Scientist: The target is a fungal N-terminal domain-containing protein from Aspergillus, possibly just one domain of it. The site is mostly helical, with a short stretch of loop, and the binder is a nanobody.

Target sequence: MTEEPFDYNELLMQISVNLTNALNTFGASSPQYQSILSILKDCLATIEKDKERNRHNLDPDMLSIAMEFLEIGK

Starting nanobody: QVQLQESGGGVVGPGGSLRLACAFSGRVSSILTSAWFRQTPGEERDFVAAIPPFSTGGSYGDFVEGRFTITRDNAKNTVNLQMNFLKPEDTADYYCAASRFVPFDGEYDYWGQGTQVTVSS

Modelled complex:
């Protein structure tokens, strides 16, 4: 049995939950929101580096939600 | 759910090195932060190191003084702690921890059973 492949959709969903909670609790300019946004940026950069292996499995809705959080934090 | 299993503990002399590993199983893709803590009997846990996913850099407790390095291997679903220049005061049970949330309160969701590191003189 092979180990499960890493699921970037699950990770992006979990990051989005963290960002929603931090946005509602601390606001978009808070260190808390910005630190989670940094995790999101690192995740997206990794996906981009592996795009032929990873992007074929990304849910477009998850990616669209991630991009909205980036805009909020600008 | 996520299960954590530590390995790599043992007995070394002062100045020696050990490499601890923590293997994740279950819903591993939801883990945002991984960490190592240590504890001696009768004392509170001490923060050793933490690393977010895909980061090449971790954060460390003050007592580490550049001697330990935390890394995460996403292909193997492991978090490793390289421990160099070990001192007798590093003797402790070392625990892996992980969280689905950035732990602003220092609390982690999942814990391993621990692995003993003994630095004998």
């Amino acid at each position: 049995m092979t180990e499960e492949p890493f699921d970037y959709n699950e990770l992006l969903m979990q990051i989005s939950v963290n960002l929603t909670n931090a946005l509602n609790t601390f606001g978009a300019s808070s260190p808390q929101y910005q630190s989670i946004l940094s995790i999101l940026k690192d995740c997206l950069a990794t996906i981009e580096k592996d795009k032929e292996r990873n992007r074929h499995n990304l849910d477009p809705d998850m990616l669209s939600i991630a991009m909205e959080f980036l805009e909020i934090g600008k | 759910q996520v299960q954590l299993q530590e390995s790599g503990g043992g007995v070394v002399g002062p100045g020696g090195s050990l490499r601890l590993a923590c293997a994740f199983s279950g819903r591993v893709s939801s883990i945002l932060t991984s960490a190592w803590f240590r504890q001696t009997p009768g004392e509170e846990r001490d923060f050793v190191a933490a690393i977010p996913p895909f980061s090449t850099g971790g954060s460390y407790g003050d007592f580490v003084e550049g001697r330990f390095t935390i890394t995460r291997d996403n292909a193997k679903n492991t978090v490793n702690l390289q421990m160099n220049f070990l001192k007798p005061e590093d003797t402790a049970d070392y625990y892996c921890a992980a969280s689905r949330f950035v732990p602003f309160d220092g609390e982690y969701d999942y814990w391993g059973q621990g692995t003993q590191v003994t630095v004998s003189s």

Colleague: All structures and binding effects here are computed, not measured. Numbering runs sequentially along each chain, without an antibody scheme. Mutations are always in the nanobody, and the running best is initially the starting design.

Scientist: Take S30Q+L32Y+F101S. In CDR1, S30 touches target E10 and Q14, and L32 touches Q14, I15 and N18. F101, in CDR3, meets N18. Which binds more tightly, mutant or running best?

Colleague: The running best, by a wide predicted margin. The mutant has no reliable pose. Larger CDR1 side chains may crowd the target helix, though no single mutation can be blamed.

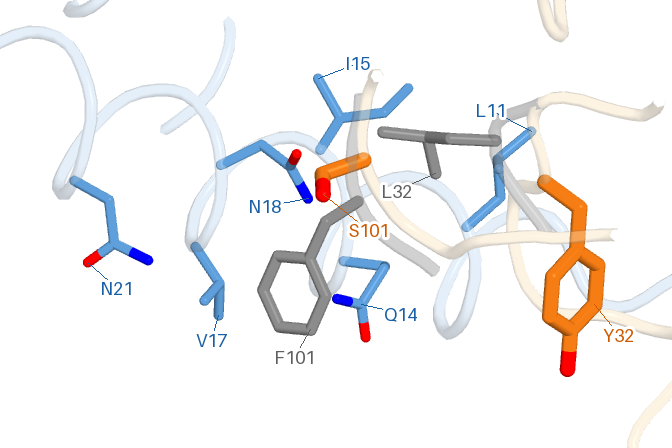
F101S and L32Y overlaid on the earlier pose near target Q14, I15 and N18, with old side chains gray, new ones orange and target residues blue. The close-ups each come from a single predicted structure, whose polar contacts are dashed; the discussion ignores those that don't recur across predictions.

Scientist: True or false: S30T+P52Y strengthens binding. S30 lies against target E10 and Q14, and P52, in CDR2, against I39.

Colleague: True, predicted binding improves, and both mutations carry forward. T30 touches E10, Y52 keeps I39, and neighboring binder P53 loses I39. An aromatic ring may cover that isoleucine better, but threonine's contribution can't be separated out.

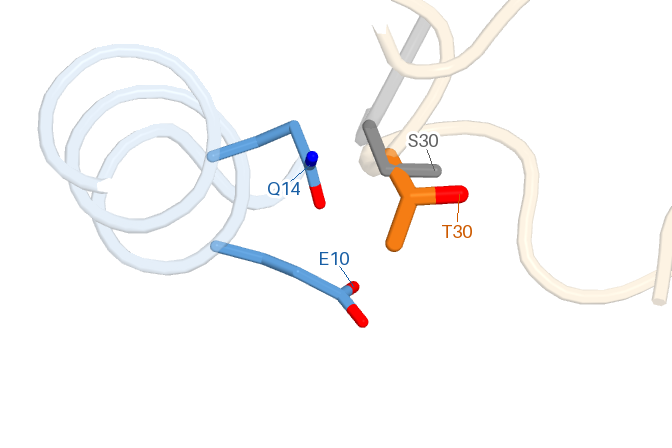
S30T beside target E10 and Q14.

Scientist: How does S29D compare? This CDR1 serine touches target F6, D7 and E10 and hydrogen-bonds to the D7 backbone.

Colleague: It is predicted to bind far more weakly, with no dependable pose. A carboxylate beside the acidic D7 and E10 is probably repelled.

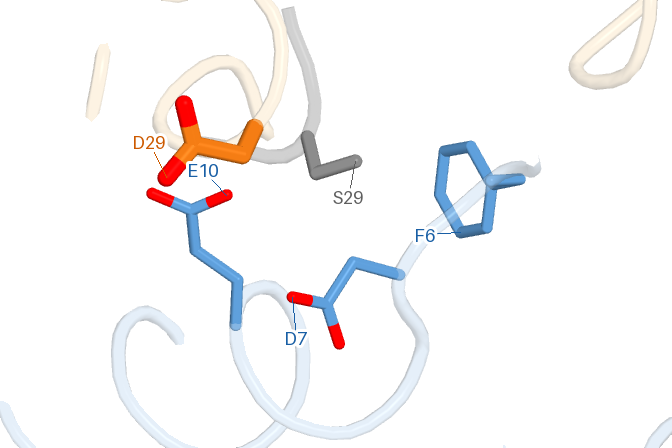
S29D overlaid on the earlier pose near target F6, D7 and E10.

Scientist: F104, in CDR3, rests on target Q32 and I36. Which binds more tightly, F104D or the running best?

Colleague: Neither; the predictions look equivalent, so F104 stays. Aspartate only grazes target F26, suggesting that the ring's contacts add little.

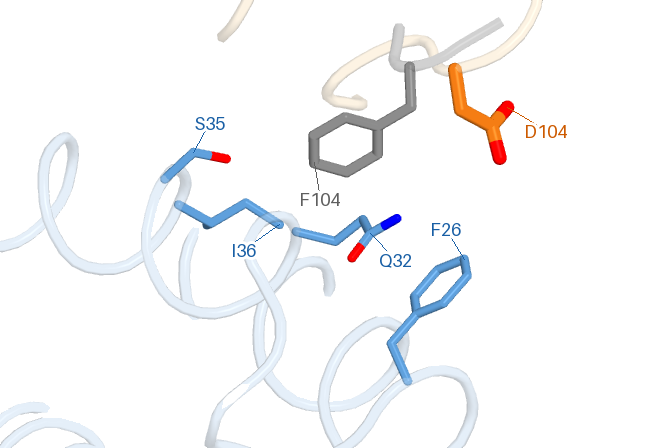
F104D near target F26, Q32 and I36.

Scientist: In CDR2, F54 contacts target F6, Y8, L11, D42, C43 and T46, while S55 brushes D42. True or false: F54E+S55G strengthens binding.

Colleague: False; predicted binding gets much weaker, and no convincing pose emerges. Glutamate would bring charge into a largely nonpolar patch beside acidic D42, and glycine may also loosen the loop.

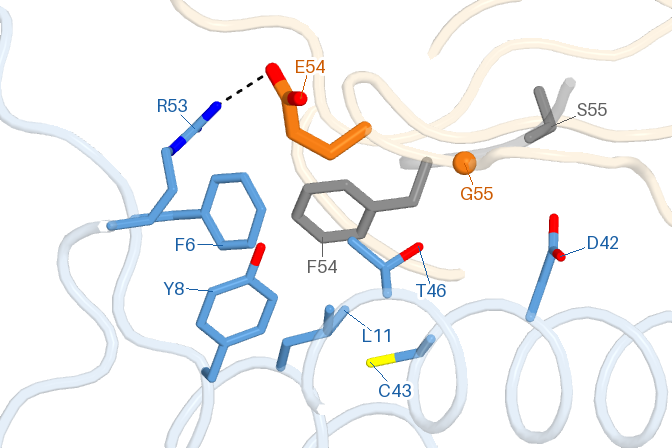
F54E and S55G near target F6, Y8, L11, D42, C43 and T46.

Scientist: Describe how T30H+F101L+F104Y binds. T30 touches target E10, F101 touches N18, and F104 touches Q32 and I36.

Colleague: Far more weakly than the running best, in the prediction. Its placement is uncertain, so contacts can't explain the loss. Histidine may be too bulky at 30.

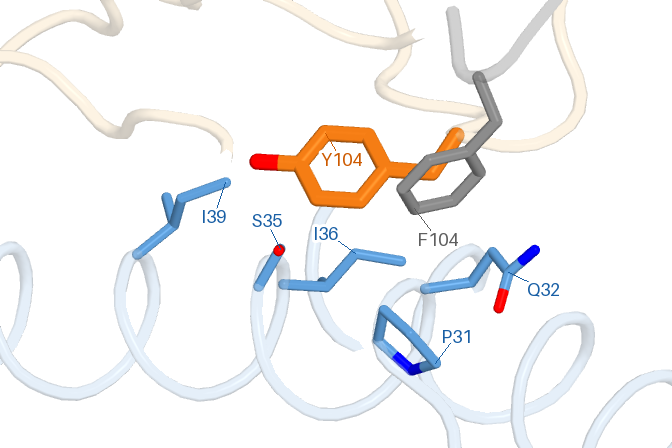
F104Y near target Q32, S35 and I36.

Scientist: P53, in CDR2, now sits against target L11. Compare P53V with the running best: which binds more tightly?

Colleague: P53V is predicted to, and it becomes the running best. Valine only lightly touches F6, L11 and I39, so contacts hardly explain the gain. Removing proline's backbone constraint might let the loop settle better.

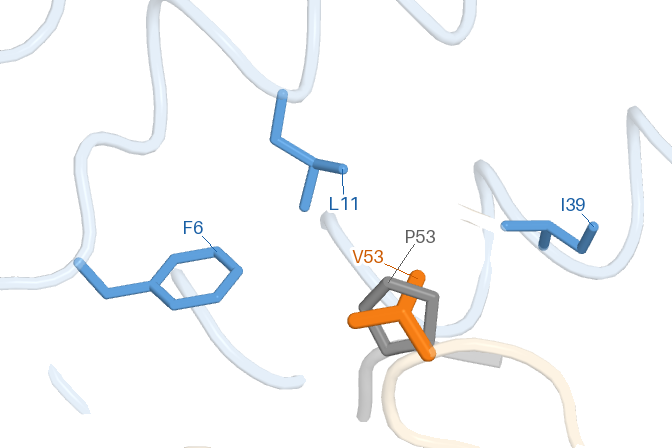
P53V near target F6, L11 and I39.

Scientist: True or false: S29N+Y52K+V102L strengthens binding. S29 holds target F6, D7 and E10, and Y52 covers I39. V102, in CDR3, touches I36 and makes a backbone hydrogen bond to N18.

Colleague: False; predicted binding drops sharply. N29 loses F6 and the D7 hydrogen bond. K52 still meets I39, and L102 keeps its contacts while adding S35 and I39. Lysine's charge beside a nonpolar residue, or crowding by leucine, could be responsible.

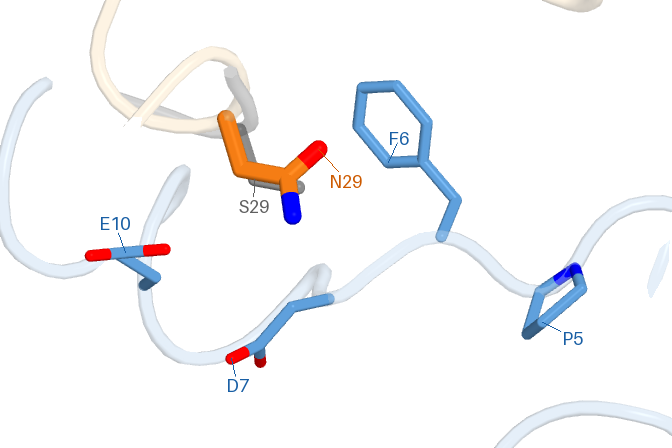
S29N beside target F6, D7 and E10.

Scientist: How does T33I+F54L+P103T compare? F54 touches target F6, Y8, L11, C43 and T46. Neither T33 in CDR1 nor P103 in CDR3 has a lasting target contact.

Colleague: It is predicted to bind more tightly, and all three carry forward. L54 keeps just C43 and T46, I33 and T103 make no regular contact, and binder F101 eases off N18. With contacts lost, the gain may come from loop shape, though its source is unresolved.

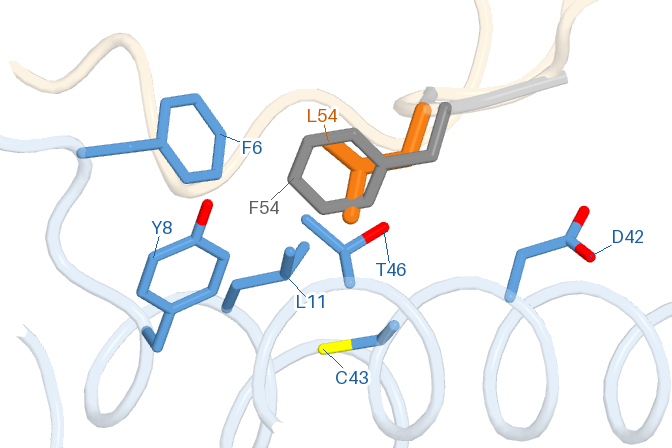
F54L near target F6, Y8, L11, C43 and T46.

Scientist: T30 now touches target E10 and Q14, and Y52 touches I39. Which binds more tightly, T30S+Y52L or the running best?

Colleague: The predictions strongly favor the running best. S30 only skims its partners, while L52 retains I39. Binder L54 trades T46 for F6, and F104 loses I36. Threonine's methyl, the aromatic ring, or both may help seat the loops.

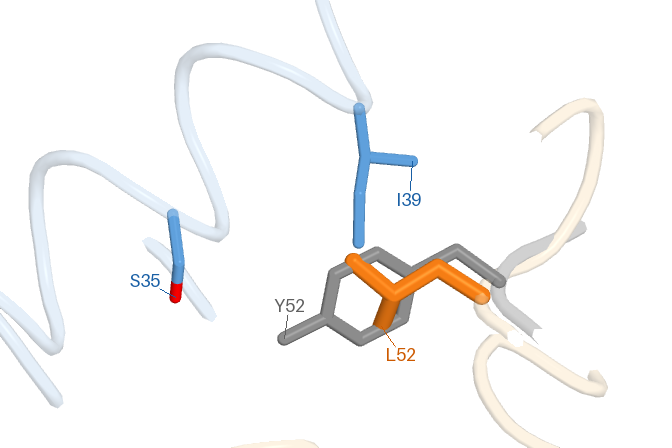
Y52L near target S35 and I39.

Scientist: True or false: T30A+L32I+S55G strengthens binding. T30 meets target E10 and Q14, L32 meets Q14, I15 and N18, and S55 grazes D42.

Colleague: False; modelled binding gets weaker. A30 loses Q14, I32 loses N18, and G55 has no persistent contact. Thinner packing along the target helix is a plausible cause.

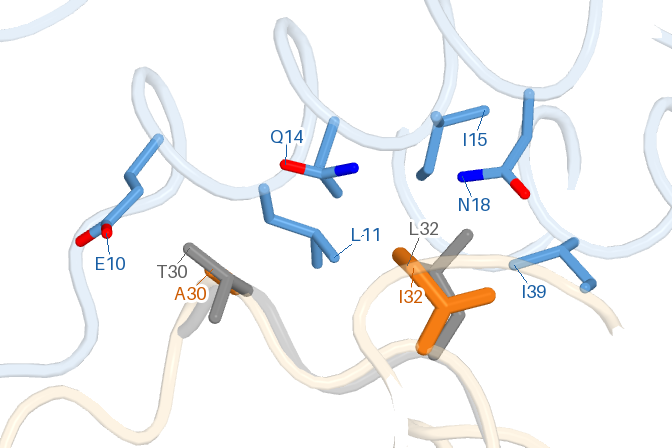
L32I and T30A near target E10, Q14, I15 and N18.

Scientist: Describe how T30N+V53A+F101Y binds. T30 touches target E10 and Q14, V53 now rests on F6 and L11, and F101 brushes Q14, V17, N18 and N21.

Colleague: It is expected to bind much more weakly. N30 and Y101 keep the same contacts, but A53 loses F6 and binder L32 loses Q14. L54 gains F6, Y8 and a backbone hydrogen bond to T46. Alanine may leave a gap that shifts the loop.

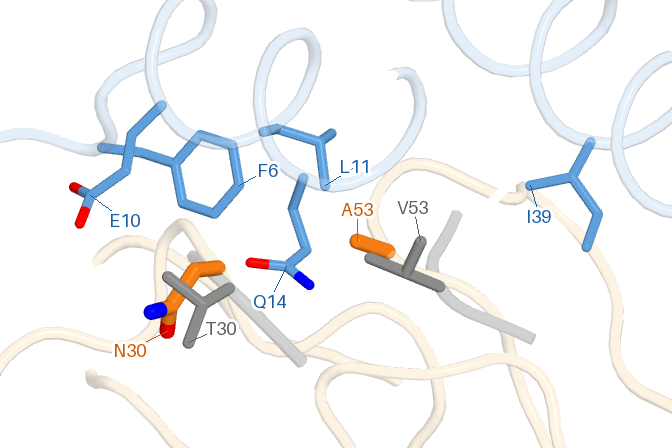
V53A and T30N near target F6, E10, L11 and Q14.

Scientist: S29 touches target F6, D7 and E10. R100, in CDR3, leans on Q14 and hydrogen-bonds through its backbone to Q14 and N18. Which binds more tightly, S29N+R100G or the running best?

Colleague: Neither; they look equivalent in the prediction, so nothing changes. N29 again loses F6 and the D7 hydrogen bond. G100 loses the packing but keeps both backbone bonds, which need no side chain. Asparagine therefore seems unlikely to explain the S29N+Y52K+V102L loss alone.

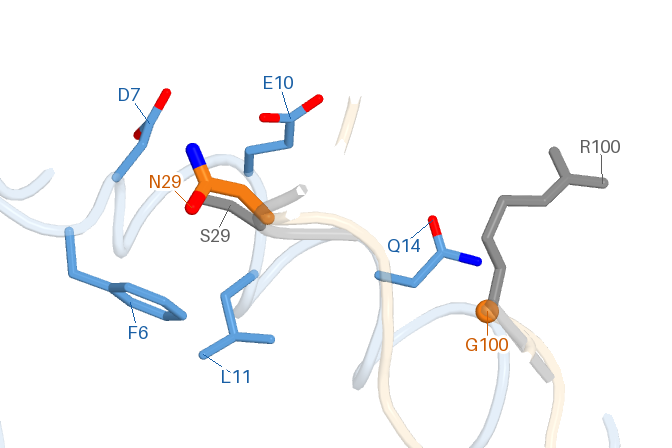
S29N and R100G near target F6, D7, E10 and Q14.

Scientist: F104 now touches target F26, Q32 and I36. True or false: F104D strengthens binding in this background.

Colleague: False; predicted binding is essentially unchanged, and F104 stays. D104 touches and hydrogen-bonds to Q32, while binder L54 gains F6. These contacts may offset the lost ring.

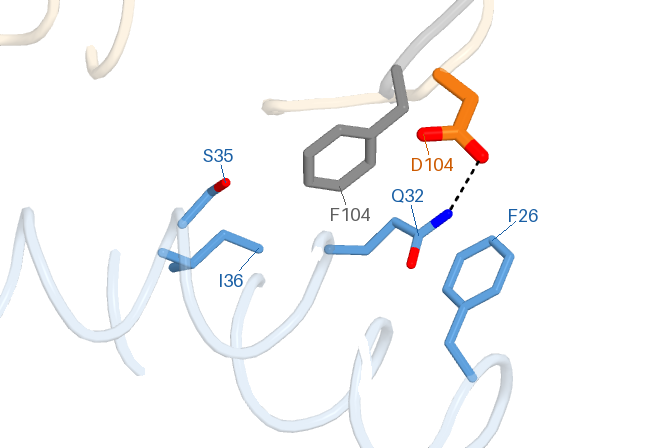
F104D near target F26, Q32 and I36.

Scientist: How does S29A+L54I+R100Y compare? S29 hydrogen-bonds to target D7, L54 touches C43 and T46, and R100 engages Q14 and N18.

Colleague: Predicted binding is far weaker, with no trustworthy pose. The missing hydroxyl, isoleucine's branching near the backbone and tyrosine's bulk are all possible causes.

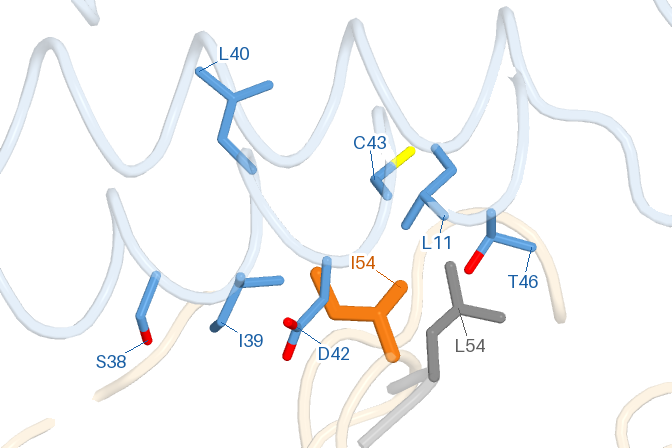
L54I overlaid on the earlier pose near target D42, C43 and T46.

Scientist: S29 meets target F6, D7 and E10, L32 meets Q14, I15 and N18, and F104 meets F26, Q32 and I36. Which binds more tightly, S29R+L32N+F104L or the running best?

Colleague: The running best is predicted to, by far. The mutant finds no clear placement. Polar asparagine may suit I15 poorly, and arginine may be too large at 29.

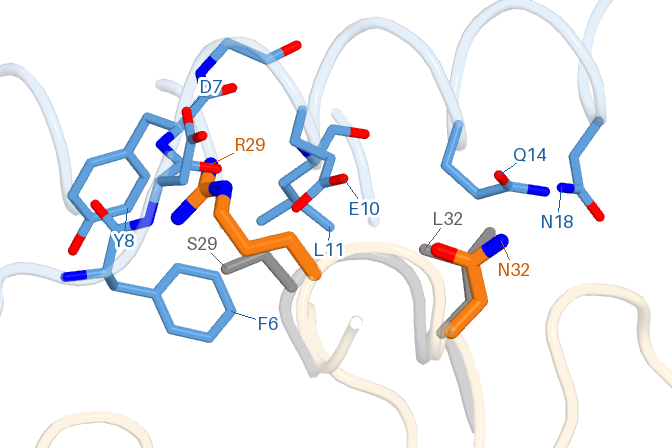
S29R and L32N overlaid on the earlier pose near target D7, E10, Q14 and N18.

Scientist: Y52 lies on target I39. True or false: Y52H strengthens binding.

Colleague: False; computed binding is about the same, so tyrosine stays. Histidine keeps the I39 contact, suggesting that another flat ring can do the job.

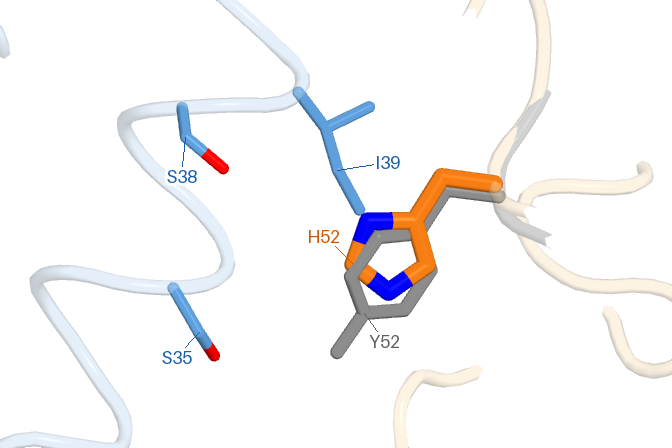
Y52H near target S35, S38 and I39.

Scientist: V53 touches target F6 and L11, and L54 touches C43 and T46. Describe how V53P+L54F, which restores both starting residues, binds.

Colleague: More weakly than the running best, by prediction. F54 adds F6, Y8, L11 and D42, while P53 only brushes I39 and D42. Broader contact at 54 apparently doesn't compensate, which fits the earlier preference for valine at 53.

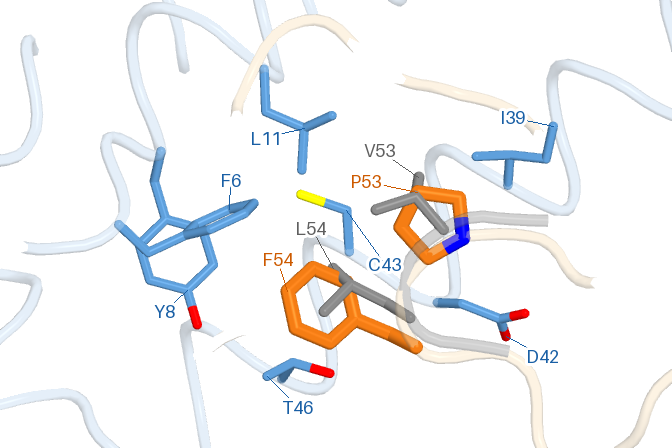
L54F and V53P near target F6, Y8, L11, I39 and D42.

Scientist: S29 touches target F6, D7 and E10, R100 engages Q14 and N18, and F104 touches F26, Q32 and I36. Which binds more tightly, S29R+R100Q+F104G or the running best?

Colleague: The running best, according to the prediction. R29 touches only D7, without the hydrogen bond. Q100 preserves arginine's contacts, and G104 has no lasting ones. Since 100 and 104 tolerate other changes, a poor fit at 29 is a reasonable suspect.

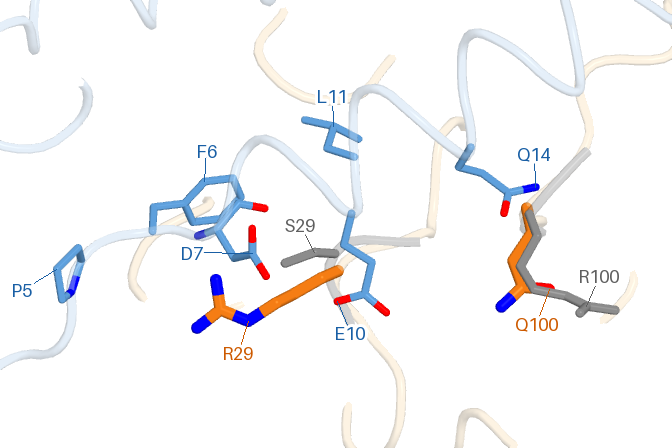
S29R and R100Q near target D7, E10 and Q14.

Scientist: Which design is best overall?

Colleague: The one carrying S30T+T33I+P52Y+P53V+F54L+P103T. It is predicted to bind far better than the start, with moderate confidence in its interface.

Its sequence is: QVQLQESGGGVVGPGGSLRLACAFSGRVSTILISAWFRQTPGEERDFVAAIYVLSTGGSYGDFVEGRFTITRDNAKNTVNLQMNFLKPEDTADYYCAASRFVTFDGEYDYWGQGTQVTVSS

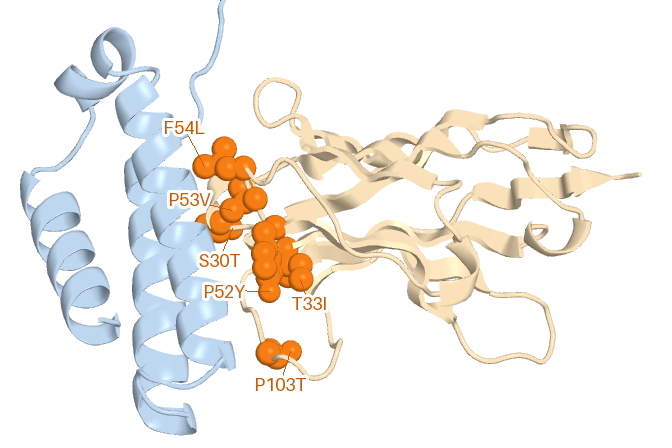
The final complex, with the target pale blue, the binder pale orange and side chains that differ from the start as orange spheres.

Scientist: So what does this target want from a binder?

Colleague: In CDR1, the predictions favor a small, uncharged residue at 29 beside target D7, threonine at 30 against E10 and Q14, and leucine at 32 against I15. Binder R27 forms a salt bridge with E10, though its value is untested.

In CDR2, they favor an aromatic ring at 52 over target I39, valine at 53 against F6 and L11, and a nonpolar residue such as leucine at 54 against C43 and T46. In CDR3, the backbone at 100 and 102 holds target Q14 and N18, while the side chains at 100 and 104 seem more forgiving.

The predictions argue against aspartate at 29 and proline at 53. Less certainly, because these mutations come in combinations, they also disfavor charge at 52 or 54 and bulky replacements at 29, 30 and 32.